A methionine lies exposed on a helical face of the target, a rubrerythrin family protein from Bacteroidota, with a run of acidic side chains nearby. The binder is a helical miniprotein of 94 residues. All structures and effects described here come from computation, and none has been measured experimentally.

Target sequence: MATGTKTRSNARSAQTEGLPNEKFQALFMAELKDIYWAEKHLYKFLQKIQKYISTHQLLMTVADHEAETAIHIERLEEVFALMDKKPSGQKCEAMAGLIHEAQDFIDDTDAMVRDAALIISLQKMEHYEIASYGSLRTLAAMMNKPRASDILGTTLLEEKDADSMLTNIAETSVNEEAVME

Starting binder: SEREELIERVDDVLEDFAEKLGDEESPESKRERRAFITIVKKVLAYLDDDEDIEEIVKAVKKALKKGSSYHEVRRQILYAAFKIEEEKDREKRR

Here is the predicted structure of the unmutated complex.
Amino acid sequence: MATGTKTRSNARSAQTEGLPNEKFQALFMAELKDIYWAEKHLYKFLQKIQKYISTHQLLMTVADHEAETAIHIERLEEVFALMDKKPSGQKCEAMAGLIHEAQDFIDDTDAMVRDAALIISLQKMEHYEIASYGSLRTLAAMMNKPRASDILGTTLLEEKDADSMLTNIAETSVNEEAVME
Amino acid sequence: SEREELIERVDDVLEDFAEKLGDEESPESKRERRAFITIVKKVLAYLDDDEDIEEIVKAVKKALKKGSSYHEVRRQILYAAFKIEEEKDREKRR
Repeated sequence: MATGTKTRSNARSAQTEGLPNEKFQALFMAELKDIYWAEKHLYKFLQKIQKYISTHQLLMTVADHEAETAIHIERLEEVFALMDKKPSGQKCEAMAGLIHEAQDFIDDTDAMVRDAALIISLQKMEHYEIASYGSLRTLAAMMNKPRASDILGTTLLEEKDADSMLTNIAETSVNEEAVME
Repeated sequence: SEREELIERVDDVLEDFAEKLGDEESPESKRERRAFITIVKKVLAYLDDDEDIEEIVKAVKKALKKGSSYHEVRRQILYAAFKIEEEKDREKRR
């Protein structure tokens, strides 16, 4: 049962308050608000850091992911609508902390190592998002919200792909340096 | 400028191709196309040579005619741009 539809919970009934499905819905909504805040702040961060990037490959990847993140925000707004809720964010302390640490790297490193430090920070952010979207997708399926689950799953795959691209850039730079020595 | 006009031709190629794909493009597909246009133009703006830009524009048109999704073509463009920049970096170091 990968979708969570037709679960034995039968939580769609008129008995909603205090039921396990209602507690799952509350958890889902809290995490949805969390990732919505996180995506909006990541979007602004991706815009801000481009002027500090030296490697064209990393710059192109960040610009691409900025555009993707705008789509992720729009998809989250569609998920809110599927839940009959207005989009709203709740401060994501995890993403706020990751952005803060990345800002410290920008302030504390020179251009020679700054790209490497940014890759570290960006991959941490991607792994946070991979965990968040994976959990949200599963919760949506368990709550018999298959359209919401599909939307969240699409973003999950894109976040995994972004992480893979960052790994490729990091490994390619290392390989080129080794060949030249 | 000639460079700016070359990059803007991406808009024409993509709008023409979207019309050929059909009037029933979903809201999600339209969002993907908008993001695709934005990122392709940003990527092209970072390339040094107009010949490289023109090569990428031709590859976009070819991939879309074959029915590749906007997402897949965007990935192909990024990797092609990576390869172009890697080759130029190697030449400068020699």

The binder initially docks through helices 2 and 4. Its Y46, L78, A81 and F82 gather around that methionine, target M60. Binder R74 and R75 form salt bridges with target D64 and E68, while binder R31 and R34 pair with target E74. Each candidate is compared with the parent, the best design up to that point.

The first candidate carries F to Y at position 82 and E to D at position 86, both in helix 4, and predicted affinity falls. F82 rests against target Q57, M60, M165 and I169, whereas Y82 retains only Q57. D86 puts its negative charge near target E176, and binder R75 loses its salt bridge to target D64. Poorer nonpolar packing and charge repulsion could each contribute.

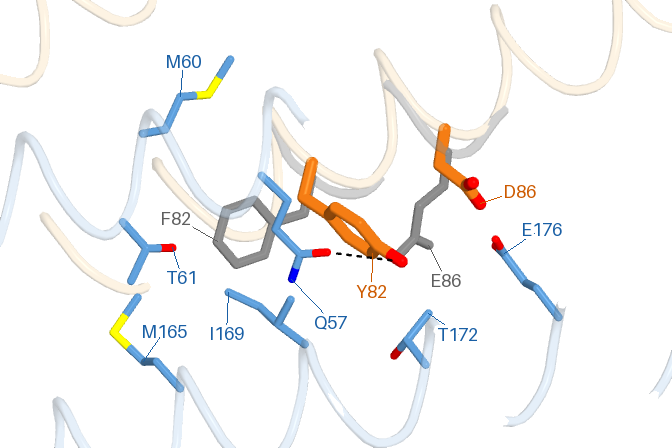
F to Y at position 82 and E to D at position 86, with old side chains gray, new ones orange and target residues, including Q57, M60, M165 and E176, blue. Here and below, any dashes link polar atoms that lie close in one sampled model; the text goes by what most predictions agree on, which may be fewer bonds.

With R to V at position 31 and Y to H at position 46, both in helix 2, predicted binding is greatly reduced. No reliable docked arrangement emerges. In the parent, R31 pairs with target E74 and E78, and Y46 lies against target L59 and M60. Valine has no charge and histidine offers less nonpolar surface, but the two effects cannot be separated.

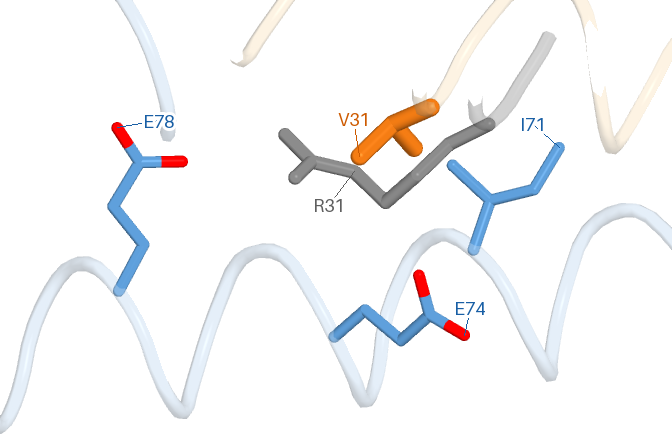
R to V at position 31, with target I71, E74 and E78.

Replacing R with G at position 75 is predicted to impair binding severely, leaving the binder without a dependable placement. This helix 4 arginine forms salt bridges with target D64, E68 and D161 and packs against D161 and M165. Glycine supplies neither charge nor packing, and may also loosen the helix.

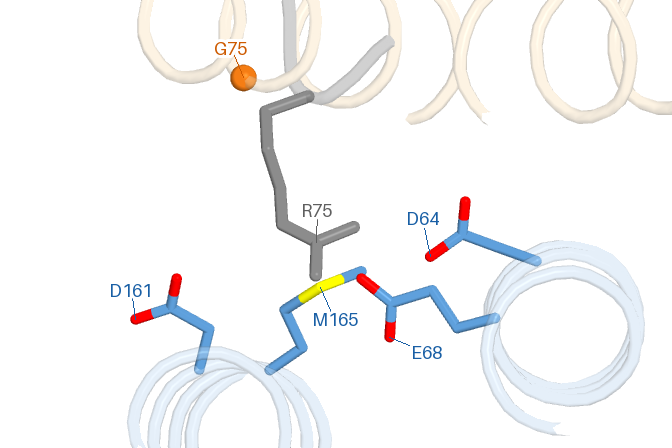
R to G at position 75, with target D64, E68, D161 and M165.

For R to H at position 74, predicted affinity falls sharply. The parent's R74 reaches target D64 and E68, while the candidate cannot be docked with confidence. Histidine is shorter and mostly neutral, so it probably cannot satisfy this acidic patch.

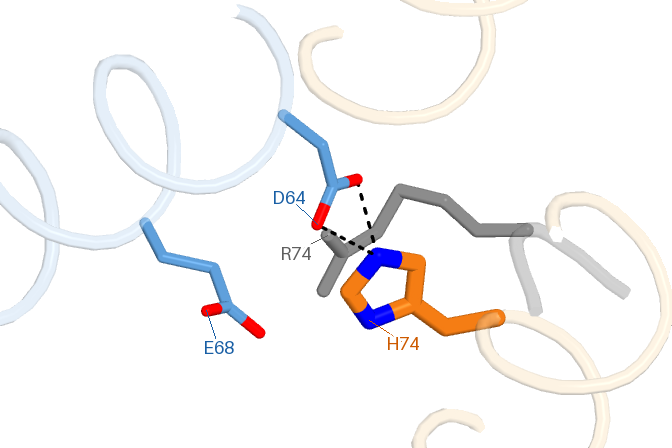
R to H at position 74, with target D64 and E68.

The replacement R to M at position 75 reduces predicted binding. Methionine preserves the packing on target D161 and M165 but gives up the salt bridges, and new contacts from binder H71 to D161 and binder Y79 to M165 do not compensate. Set beside the larger loss with glycine, this suggests that both the long side chain and its charge matter in this parent.

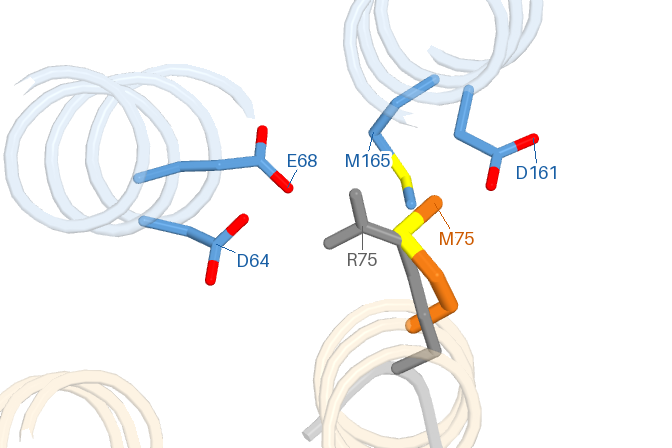
R to M at position 75, with target D64, E68, D161 and M165.

When R changes to M at position 34, in helix 2, predicted affinity falls. The salt bridge to target E74 disappears, and methionine finds no lasting partner. Binder H71 gains a hydrogen bond to target D161, while binder I39 loses touch with target A63. The charge at position 34 appears useful even though binder R31 also pairs with E74.

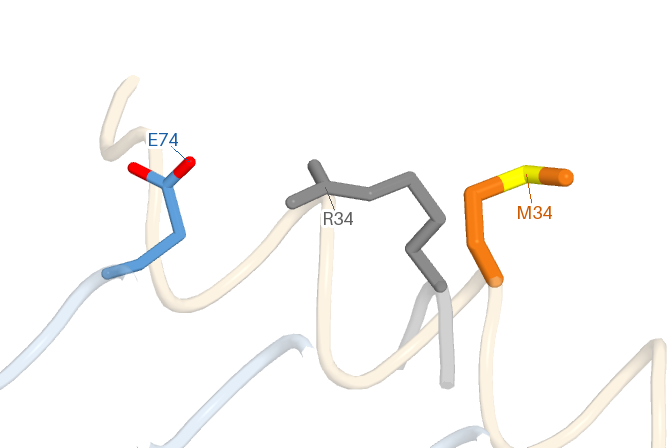
R to M at position 34, with target E74.

Together, I to V at position 39 and R to F at position 93 are predicted to improve binding. The smaller V39, in helix 2, stays on target D64 but leaves A63. F93, at the end of helix 4, touches target M180 as the arginine did, and an aromatic ring may suit that methionine better. Binder Y46 also shifts from target M60 to H56, and binder K42 loses its salt bridge to target E66. These contacts do not clearly explain the gain or assign it to either replacement. The candidate becomes the parent.

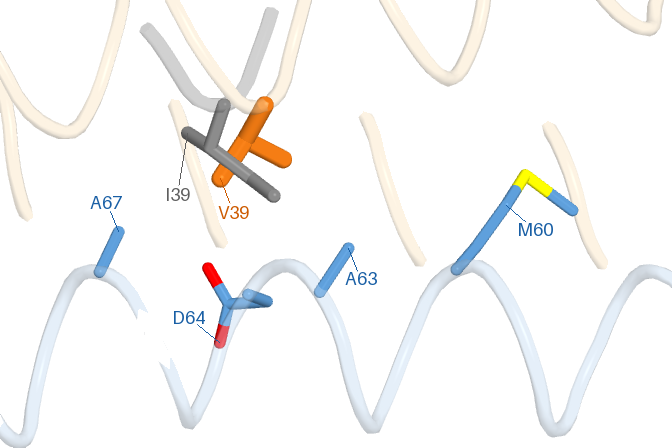
I to V at position 39, with target M60, A63, D64 and A67.

Combining A to I at position 35 with L to F at position 78 lowers predicted affinity. In helix 2, I35 adds target I71 to the existing A67 contact, and in helix 4, F78 adds target M165 to M60 and D64. However, binder K42 loses a hydrogen bond to target Q50, and binder H71 moves off target E158. The added bulk may disturb the fit of neighboring residues.

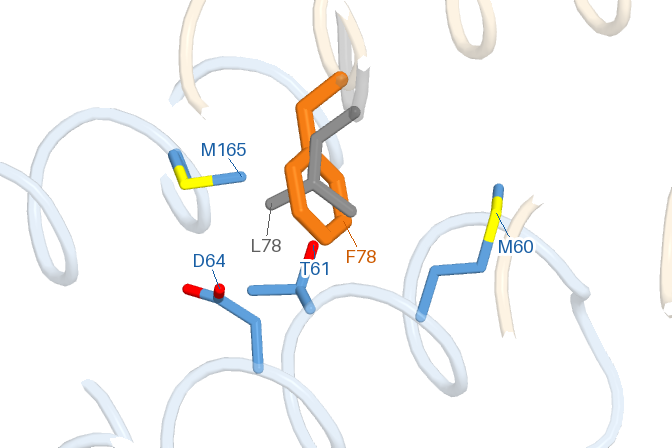
L to F at position 78, with target M60, T61, D64 and M165.

A candidate with R to L at position 74 and E to Y at position 86 is predicted to impair binding. It docks differently: L74 only grazes target A131 and S135, and Y86 leaves target T172 for the edge of P20 and N21. Losing the salt bridges to target D64 and E68 is a plausible cause, consistent with the histidine result, although Y86 may contribute.

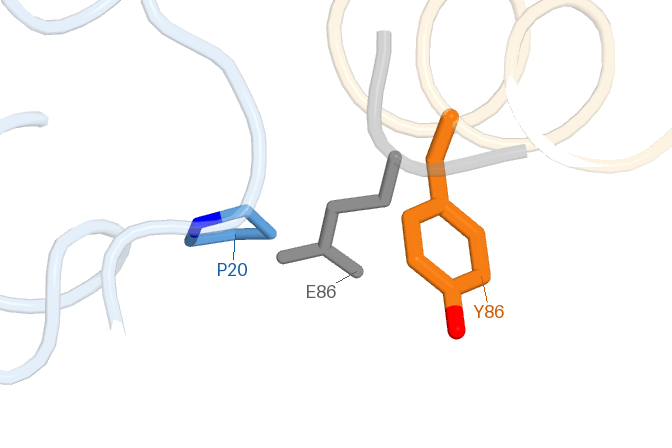
E to Y at position 86, with target P20 and the old binder superimposed on the new pose.

With H to K at position 71 and Y to M at position 79, both in helix 4, predicted affinity rises. K71 keeps the histidine's packing on target E158 and adds a salt bridge to it, despite lying near the positively charged target R75. M79, like the tyrosine, only brushes target M165. The new charge pair is the likelier explanation, though it is not tested alone. Both replacements are carried forward.

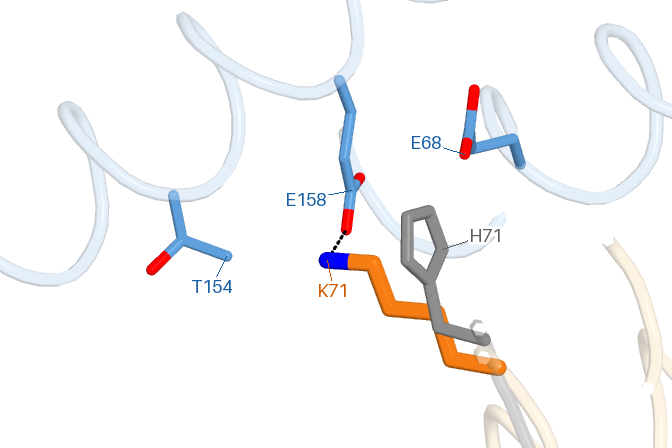
H to K at position 71, with target E68, T154 and E158.

Changing E to A at both positions 85 and 86 leaves predicted binding essentially unchanged. A85 still touches target H56 but no longer Q57, and A86 gives up only marginal contact with target Q57 and T172. These helix 4 glutamates seem to add little on balance, and the parent is retained.

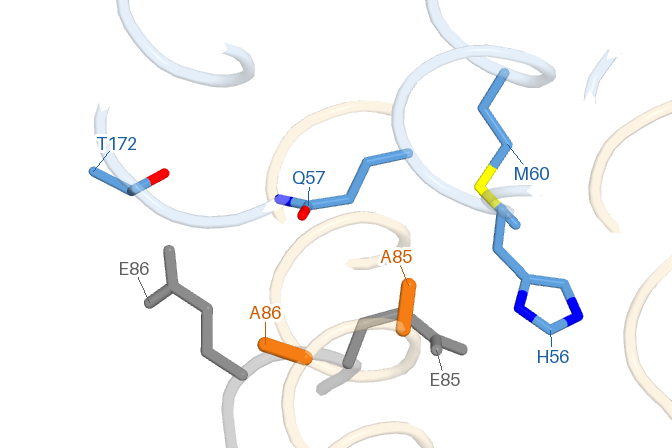
E to A at positions 85 and 86, with target H56, Q57, M60 and T172.

On replacing A with S at position 81, in helix 4, predicted binding is improved. Alanine packs on target M60, whereas serine only skims H56 and M60, so its own contacts do not explain the result. Elsewhere, binder K42 and Y46 settle onto M60 as V43 leaves it, binder T38 meets target A67, and binder K71 no longer lies close to target R75. A small adjustment of the whole interface may be responsible. S81 joins the parent.

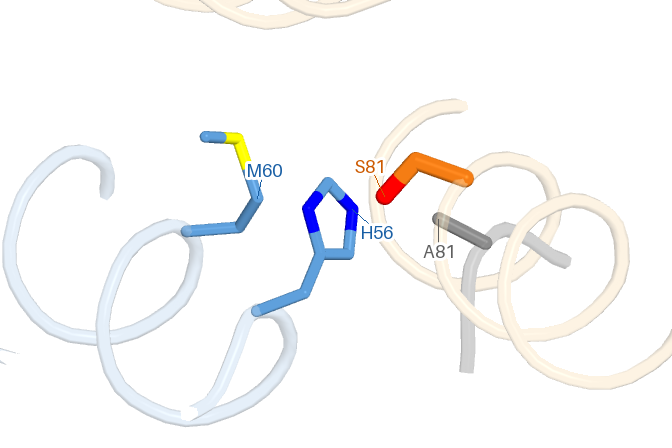
A to S at position 81, with target H56 and M60.

The pairing of V to K at position 39 and R to K at position 75 causes a large fall in predicted affinity. No trustworthy complex is obtained. In this parent, V39 packs on target D64, and binder R75 rests on target M165 without its earlier salt bridges. Lysine may be too long for the space at 39, or may pack less well than arginine at 75. Keeping the positive charge at 75 is not enough to preserve the modelled interface here.

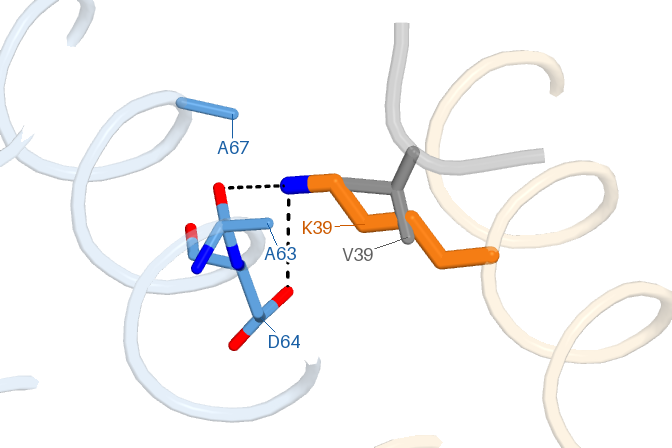
V to K at position 39, with target A63, D64 and A67.

For T to K at position 38, in helix 2, predicted affinity holds about level. Lysine trades packing on target A67 for a hydrogen bond to target Y43 and a salt bridge with target E66. The gains may simply offset the loss, and the parent keeps T38.

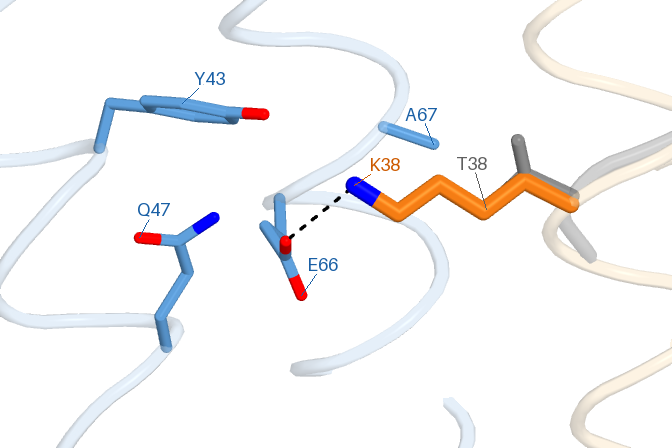
T to K at position 38, with target Y43, Q47, E66 and A67.

Introducing E to K at position 55 and L to V at position 78 has little effect on predicted binding. Position 55, in helix 3, makes no persistent target contact with either side chain. V78 keeps target D64 but no longer reaches M60 or M165, and binder T38 slips off target A67. The contacts do not explain why this lost packing costs so little. Neither replacement is kept.

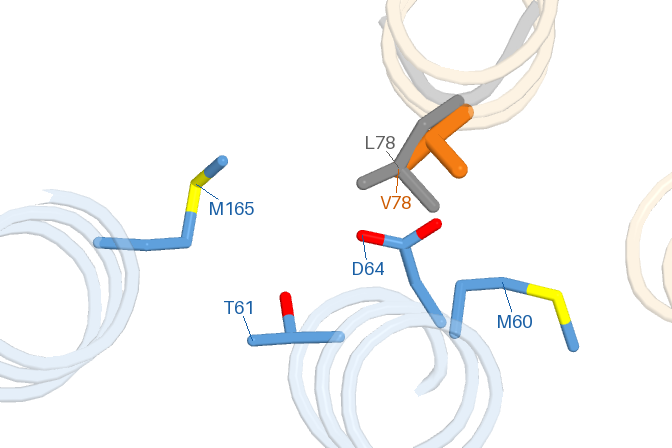
L to V at position 78, with target M60, T61, D64 and M165.

The best design overall is the candidate that introduces S81, which also carries V39, K71, M79 and F93. Its predicted binding is greatly improved over the starting binder, and its interface is modelled with confidence.

Final binder: SEREELIERVDDVLEDFAEKLGDEESPESKRERRAFITVVKKVLAYLDDDEDIEEIVKAVKKALKKGSSYKEVRRQILMASFKIEEEKDREKFR

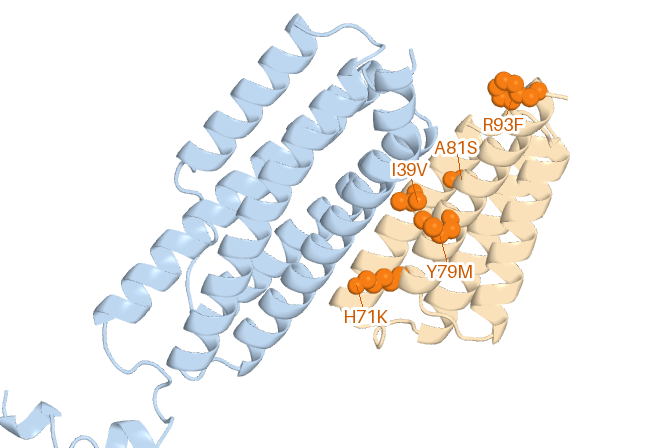
The whole final complex, with the target pale blue, the binder pale orange and side chains that differ from the start shown as orange spheres.

The predictions favor a binder that meets this target's acidic residues with long, positively charged side chains: R74 against target D64 and E68, R31 and R34 against target E74, with R31 also reaching E78, and probably K71 against target E158. Arginine remains the preferred residue at binder position 75, although in the final model it packs on target M165 instead of forming salt bridges. Around target M60, the favored design places Y46, K42 and L78, with F82 on neighboring Q57, and keeps small side chains at positions 35, 39 and 81. Positions 38, 85 and 86 tolerate some change, as does 78 when valine accompanies K55.

The clearest replacements to avoid are those that remove arginine at 34, 74 or 75. Valine at 31, histidine at 46, lysine at 39, tyrosine at 82 and extra bulk at 35 and 78 are also disfavored by the predictions, with less certainty because each is tested only alongside another change.